Q: What surface of the target does the binder cover?

A: It covers a largely helical surface of a DUF1127 domain-containing protein from Rhodobacterales, where hydrophobic side chains lie among acidic ones. The binder, a nanobody, meets it mainly through its CDR3 loop. Every structure and outcome here is a computed view of the interface, not a laboratory measurement.

Q: Take these sequences, each numbered sequentially rather than by an antibody scheme.

Target: MAYTTDTRSAGLGQRIAALRASLADRVAKSKIYRTTFNELQALTDRDLADLGISRSMIKRIAIEASEAK

Starting nanobody: QVQLVESGGGLVQAGGSLTLSCVASGRISRIYAMGWFRQAPGKEREFVAAINWSGGSTNYADSVKGRFTISRDDAKNTVYLQMNSLKPEETAVYYCAASLLRYVFHIKPKLLYWGQGTQVTVSS

Structure prediction before any mutation:
């Protein structure tokens, strides 16, 4: 016969999935930050000037890129 | 320096199709992505589509998925936007853009190289 599943068990599974998604989001943001920071650091002074960026702005730009997703 | 030149804009009836082209020249070896934005009168410039130069992966705004296709021709350093089933609200200036960075294309438009834009007008 048909039986209901334990509601507490189903709720726990949803909470674990939420934690895993949050961790995955943090990892993705860290990758975006590091990649963007390193790419900006590697640009020539001419490329940065063309884009209107000073080297002092690089960290802030990389943080903003990682937070915008 | 990267220079981008768009072409292919024009007048088209609703439901019609149009293909935009963008040719890149200059110091193009460091381009990671190219794509398209558009700006309707009185609105902010918005992301439409992009293609990664390495691997060719594509990304689309939700409003154009299934109707627009971005593609590239590496030999000509050209990106194309095929626009099908056009709607009057898609009337805008369409801008080609290029990025030297992987993750900022639709997030930080100020970090992109820009073309001059091509007008697309969709009449009802």
């Amino acid at each position: 016969m048909a039986y209901t599943t334990d509601t507490r068990s189903a709720g726990l599974g949803q909470r674990i999935a939420a934690l895993r998604a949050s961790l995955a989001d943090r990892v993705a943001k860290s990758k975006i930050y590091r990649t963007t920071f390193n790419e900006l650091q590697a640009l020539t002074d001419r490329d940065l000037a063309d884009l209107g960026i000073s080297r002092s702005m690089i960290k802030r730009i990389a943080i903003e890129a990682s937070e915008a997703k | 320096q990267v220079q981008l030149v768009e072409s292919g804009g024009g007048l088209v009836q609703a439901g019609g199709s149009l293909t935009l082209s963008c040719v890149a020249s200059g110091r193009i070896s460091r381009i990671y992505a190219m794509g398209w934005f558009r700006q309707a009168p009185g609105k902010e410039r918005e992301f439409v589509a992009a293609i990664n130069w390495s691997g060719g992966s594509t990304n689309y705004a939700d409003s154009v998925k299934g109707r627009f296709t971005i593609s590239r021709d590496d030999a000509k350093n050209t990106v194309y936007l095929q626009m099908n089933s056009l709607k009057p609200e898609e009337t805008a200036v369409y801008y080609c853009a290029a990025s030297l960075l992987r993750y900022v294309f639709h997030i930080k438009p100020k970090l992109l190289y820009w073309g001059q834009g091509t007008q697309v007008t969709v009449s009802s």

Each variant is built on the incumbent, the best design so far. Were the binder to carry Leu101→Pro, how would it fare?

A: Likely worse than the starting design. Leu101, in CDR3, rests against Glu39 and Leu40 on a target helix, and with proline the binder has no reliable pose. Proline shortens the side chain and restricts the backbone, either of which could unseat the loop. Leucine stays.

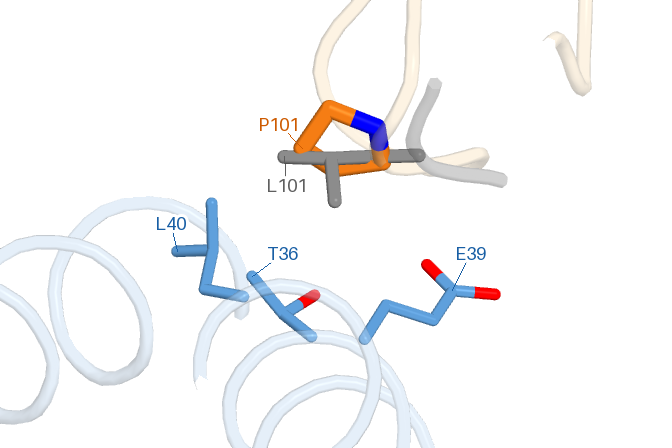
Leu101→Pro near the target's Thr36, Glu39 and Leu40, with the old side chain in gray, the new in orange and target residues in blue. Only one of the repeated predictions is pictured each time, with dashes for its possible hydrogen bonds; only those that persist from model to model count as bonds in the text.

Q: Does Ile107→Arg improve binding, or is it a liability?

A: It is predicted to improve binding, and this variant becomes the incumbent. Both side chains at this CDR3 position lie against the target's Ala65 and Ala68. Next door, the binder's Lys108 gains packing on target Glu64 and Ala65, although its Leu100 slips from target Leu43 and its Arg27 nears the like-charged target Arg46. Arginine may suit this exposed, acidic end of the target, but it forms no salt bridge to confirm that.

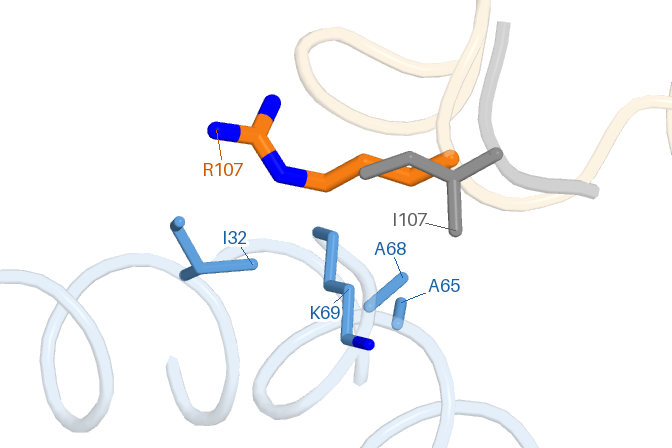
Ile107→Arg beside the target's Ala65, Ala68 and Lys69.

Q: Before Leu111→Thr goes on an order sheet, does it hurt binding?

A: No, it is predicted to be essentially neutral, so the incumbent stands. Leu111 in CDR3 touches the target's Ile53 and Ile61, while the shorter threonine reaches only Ile53. The binder's Leu100 regains target Leu43, which may offset the loss.

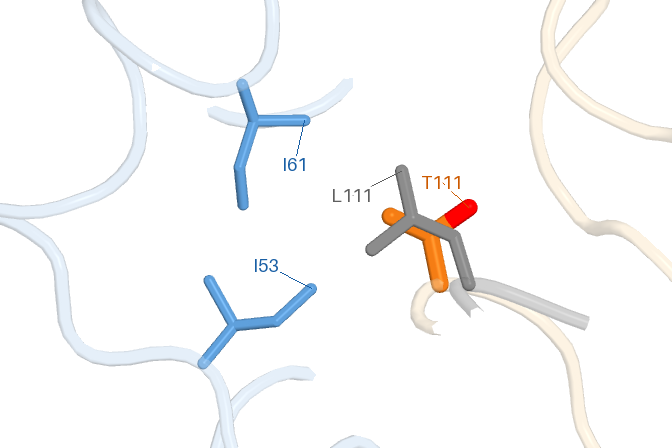
Leu111→Thr beside the target's Ile53 and Ile61.

Q: Describe how a variant with both Leu100→Ile and Lys108→Ile binds.

A: It is modelled to bind more tightly, and both CDR3 mutations carry forward. Leu100 only grazes the target's Leu43 and Asp47, whereas isoleucine settles against Leu43. Ile108 gives up lysine's salt bridge to target Glu64 but keeps the packing on Glu64 and Ala65. The close approach of binder Arg27 to target Arg46 also disappears. Better hydrophobic fit is a plausible reason, though neither mutation can be credited alone.

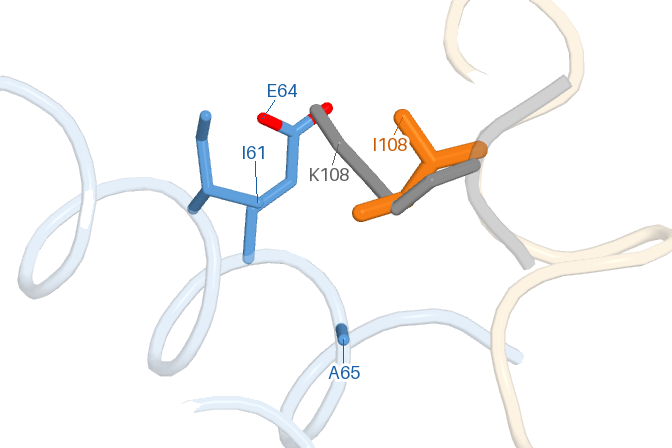
Lys108→Ile beside the target's Ile61, Glu64 and Ala65.

Q: How would binding shift with Arg30→Lys and Leu101→Gly together?

A: It would likely weaken a great deal, and neither is kept. In CDR1, Lys30 preserves arginine's salt bridge to target Asp47 and adds contact with Leu43. Gly101, lacking a side chain, loses target Leu40 and scarcely meets Glu39. The binder's Ile100 picks up target Leu51, but its Ile108 loses Glu64 and its Arg27 again approaches Arg46. Glycine is the likelier culprit, though the pairing leaves that unproven.

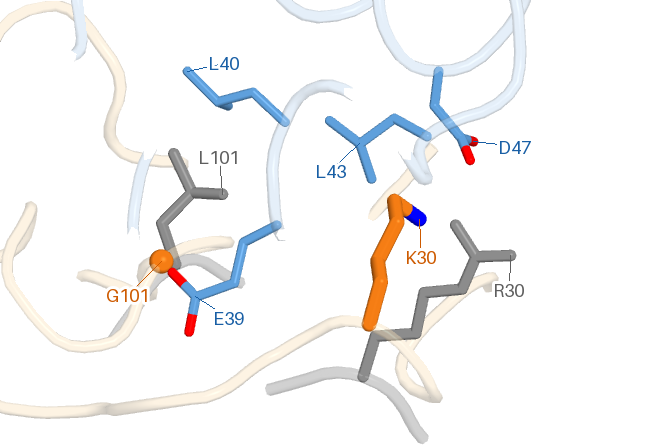
Arg30→Lys and Leu101→Gly with the target's Glu39, Leu40, Leu43 and Asp47.

Q: Predict the consequence of Met34→Val for target engagement.

A: Probably no change. Neither side chain at this CDR1 position makes lasting contact with the target, so the interface has little to gain or lose. Methionine remains.

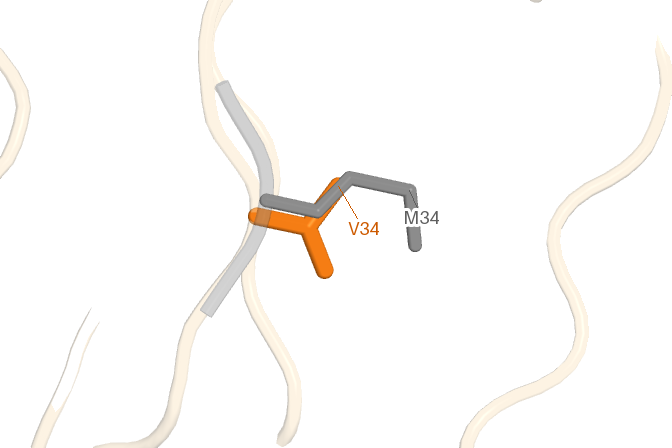
Met34→Val, with no target residue near enough to draw.

Q: Were the binder to carry Leu101→Asp, how would it compare with the incumbent?

A: Likely far worse, so it is dropped. Leucine's packing on the target's Glu39 and Leu40 gives way to a complex with no dependable pose. Aspartate is close to leucine in shape, but it would bring a negative charge to an acidic residue and a hydrophobic one. Shape alone appears insufficient.

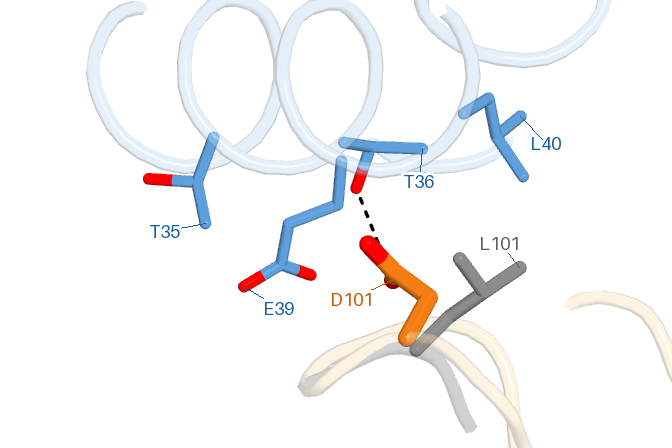
Leu101→Asp near the target's Thr36, Glu39 and Leu40.

Q: Is Tyr32→His an improvement or a liability?

A: Neither, by prediction, and tyrosine stays. Both rings at this CDR1 position just brush the target's Glu39, a contact that seems too marginal for the swap to matter.

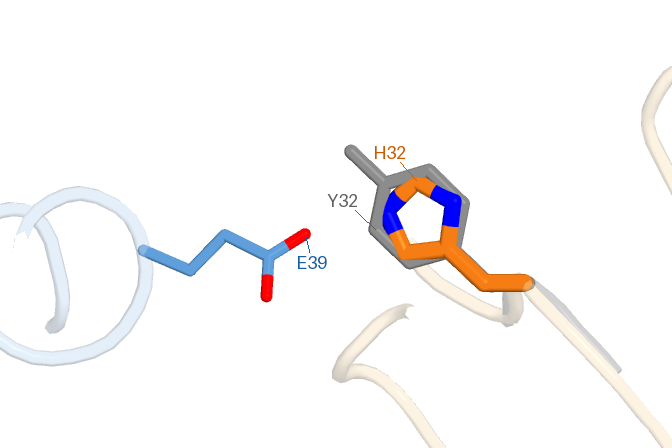
Tyr32→His near the target's Glu39.

Q: Does Tyr113→Met hurt binding?

A: No, the computed effect is essentially neutral. Tyr113, at the end of CDR3, hydrogen-bonds to the target's Asp50 and lies against Asp50 and Leu51. Methionine holds none of these contacts, which suggests that they add little overall. The incumbent keeps tyrosine.

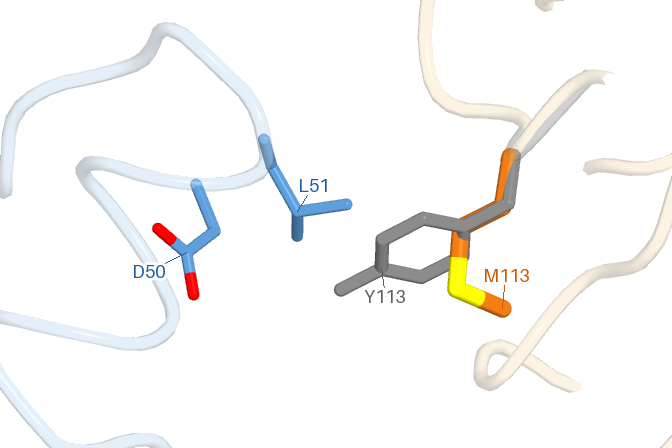
Tyr113→Met near the target's Asp50 and Leu51.

Q: How does the Ile108→Tyr variant bind compared with the incumbent?

A: More weakly, in the prediction. Isoleucine sits on the target's Glu64 and Ala65. Tyrosine trades Ala65 for Ile61 and adds a hydrogen bond to Glu64. The large ring may fit poorly over the small alanine, and the new bond evidently does not compensate. Isoleucine stays.

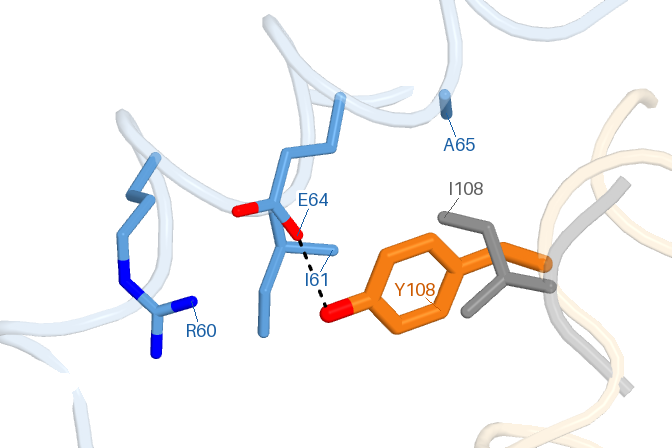
Ile108→Tyr beside the target's Ile61, Glu64 and Ala65.

Q: How would binding shift if the binder took on Tyr103→Gln?

A: It would likely weaken sharply, so tyrosine is retained. This CDR3 ring covers the target's Ile32 and Thr35, while glutamine keeps only Thr35. The binder's Arg102 loses its own packing on Thr35, and a new hydrogen bond from binder Arg107 to the target's Ala68 backbone is no rescue. The broad ring probably supplies hydrophobic cover that a slim amide cannot.

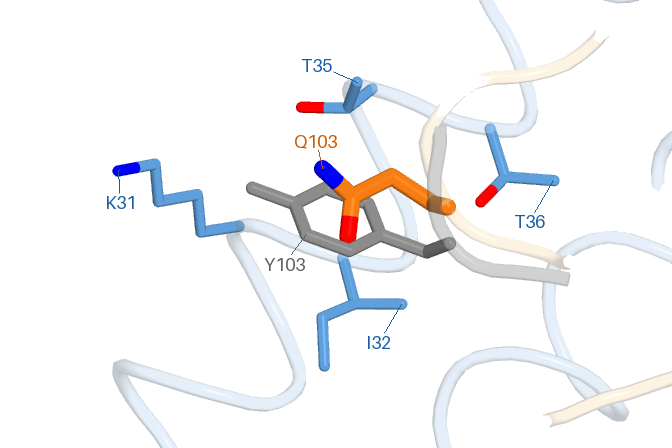
Tyr103→Gln beside the target's Lys31, Ile32, Thr35 and Thr36.

Q: What does Tyr113→Glu do to target engagement?

A: Probably nothing appreciable, and it is not adopted. Glutamate loses tyrosine's contacts with the target's Asp50 and Leu51, and the binder's framework residue Gln1 also leaves Asp50. As with methionine, giving up this patch seems to cost little.

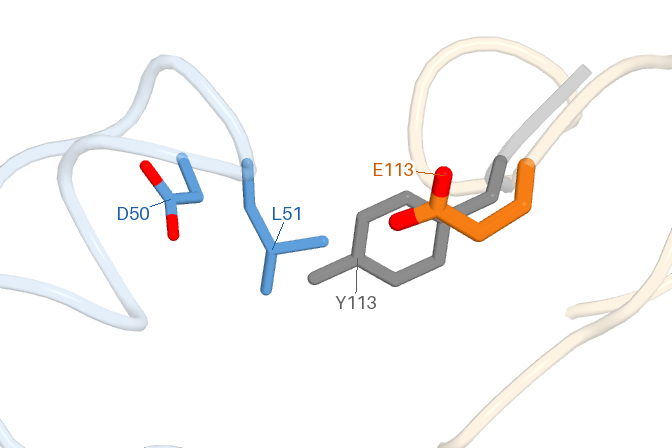
Tyr113→Glu near the target's Asp50 and Leu51.

Q: How would a binder carrying Leu101→Lys fare?

A: Likely far worse than the incumbent, which stands. Lysine could in principle pair with the target's Glu39, yet leucine's packing on Glu39 and Leu40 is replaced by no trustworthy pose. With either charge faring so badly, the site seems to need leucine's nonpolar bulk.

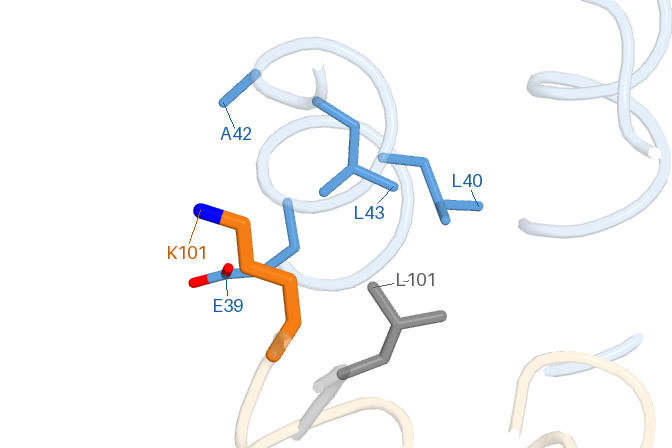
Leu101→Lys near the target's Glu39, Leu40 and Leu43.

Q: Does Ile108→Asn help binding or harm it?

A: It is predicted to be a severe liability, and is discarded. Asparagine only skims the target's Glu64 and Ala65, where isoleucine packs. The binder's Arg107 gains a hydrogen bond to the target's Ala65 backbone, while its Gln1 loses Asp50. Taken with tyrosine, this suggests that position 108 depends on close aliphatic packing.

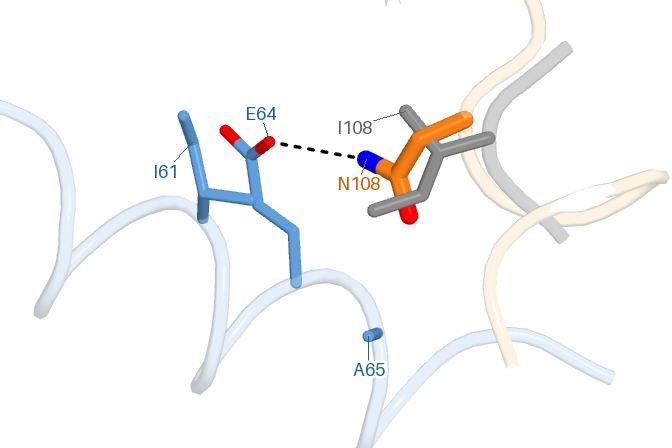
Ile108→Asn near the target's Ile61, Glu64 and Ala65.

Q: Would binding suffer from Arg102→Gln?

A: No, it is expected to stay about level, and arginine remains. In CDR3, Arg102 packs against the target's Thr35 and Glu39, and holds Glu39 by a backbone hydrogen bond and a salt bridge. Glutamine keeps the packing and backbone bond, and replaces the salt bridge with a hydrogen bond. The charge itself appears dispensable.

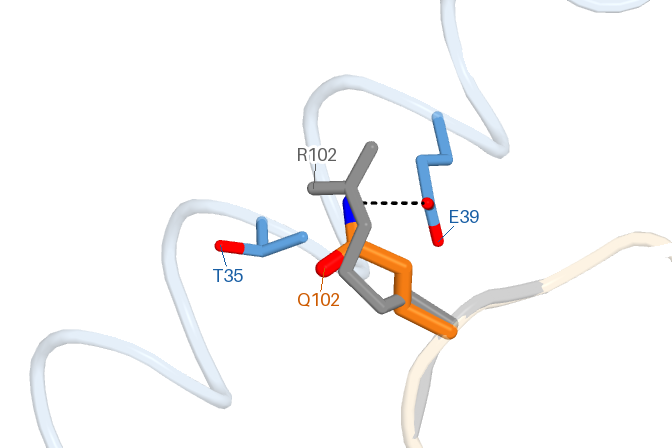
Arg102→Gln beside the target's Thr35 and Glu39.

Q: Describe how the Arg107→Phe variant binds.

A: It is modelled to bind much more weakly, so arginine stays. Arginine lies on the target's Ala65 and Ala68, whereas phenylalanine shifts to Ala68 and the terminal Lys69. A rigid hydrophobic ring may suit this exposed edge less well than a flexible, charged chain.

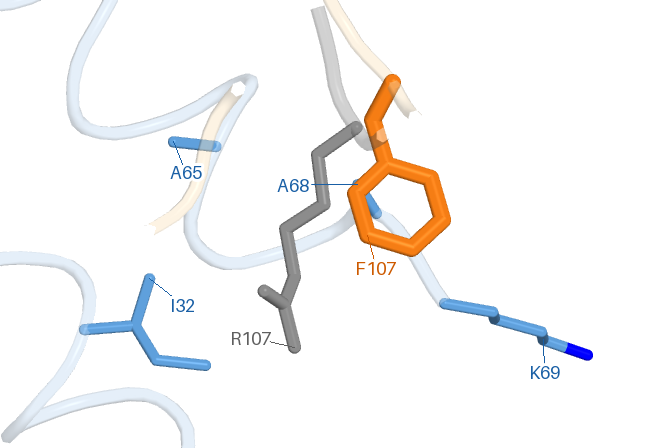
Arg107→Phe beside the target's Ala65, Ala68 and Lys69.

Q: How would binding shift with Leu112→Asn?

A: It would probably strengthen, and this variant becomes the incumbent. Neither residue at this CDR3 position keeps steady contact with the target, so the contacts do not explain the gain. An effect on the loop's shape is conceivable.

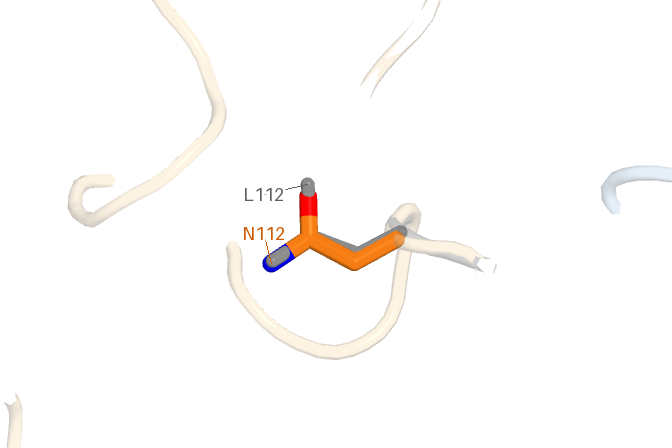
Leu112→Asn, with no target residue near enough to draw.

Q: Predict the consequence of Arg107→Ile for engagement.

A: Probably weaker engagement, and arginine is kept. In this incumbent, arginine touches the target's Ala68, as does isoleucine, and the binder's Arg102 even gains packing on target Glu39. The contacts do not account for the loss, but this reversal agrees with the earlier preference for arginine.

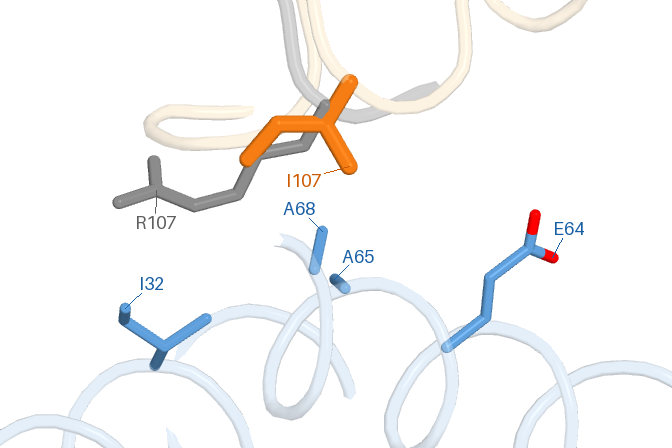
Arg107→Ile beside the target's Glu64, Ala65 and Ala68.

Q: Which design comes out best overall?

A: The one carrying Leu100→Ile, Ile107→Arg, Lys108→Ile and Leu112→Asn. It is predicted to bind far better than the starting design, with moderate confidence in the modelled interface.

Its sequence is: QVQLVESGGGLVQAGGSLTLSCVASGRISRIYAMGWFRQAPGKEREFVAAINWSGGSTNYADSVKGRFTISRDDAKNTVYLQMNSLKPEETAVYYCAASILRYVFHRIPKLNYWGQGTQVTVSS

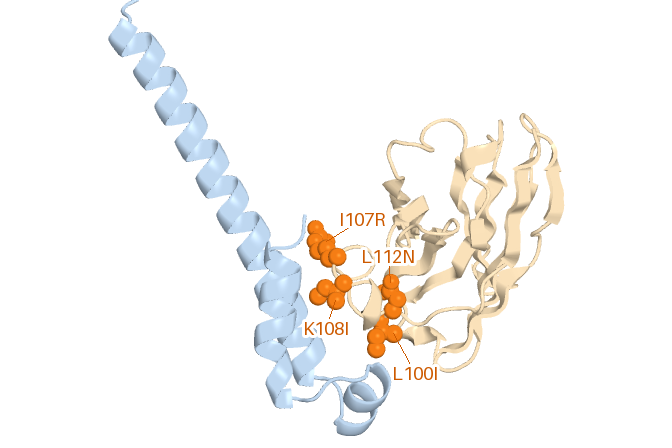
The final complex, with the target in pale blue, the binder in pale orange and side chains that differ from the start as orange spheres.

Q: What does this target want from a binder?

A: The predictions favor close hydrophobic packing from CDR3: the binder's Leu101 on target Glu39 and Leu40, its Tyr103 on Ile32 and Thr35, and its Ile108 on Glu64 and Ala65. Binder Ile100 covers target Leu43, though its benefit is seen only together with Ile108. Arginine is preferred at binder position 107 and asparagine at 112, for reasons the contacts leave open.

The binder's Arg27 and Arg30 form salt bridges to target Asp47 in the final model, but their worth is not isolated. Binder positions 32, 34, 102, 111 and 113 tolerate the substitutions tried, even where a salt bridge or hydrogen bond is lost.

The predictions argue against proline, charge and probably glycine at binder position 101, glutamine at 103, isoleucine or phenylalanine at 107, and tyrosine or asparagine at 108. Although this surface offers acidic partners, they favor keeping a snug nonpolar fit at 101, 103 and 108 over trading it for polar contacts.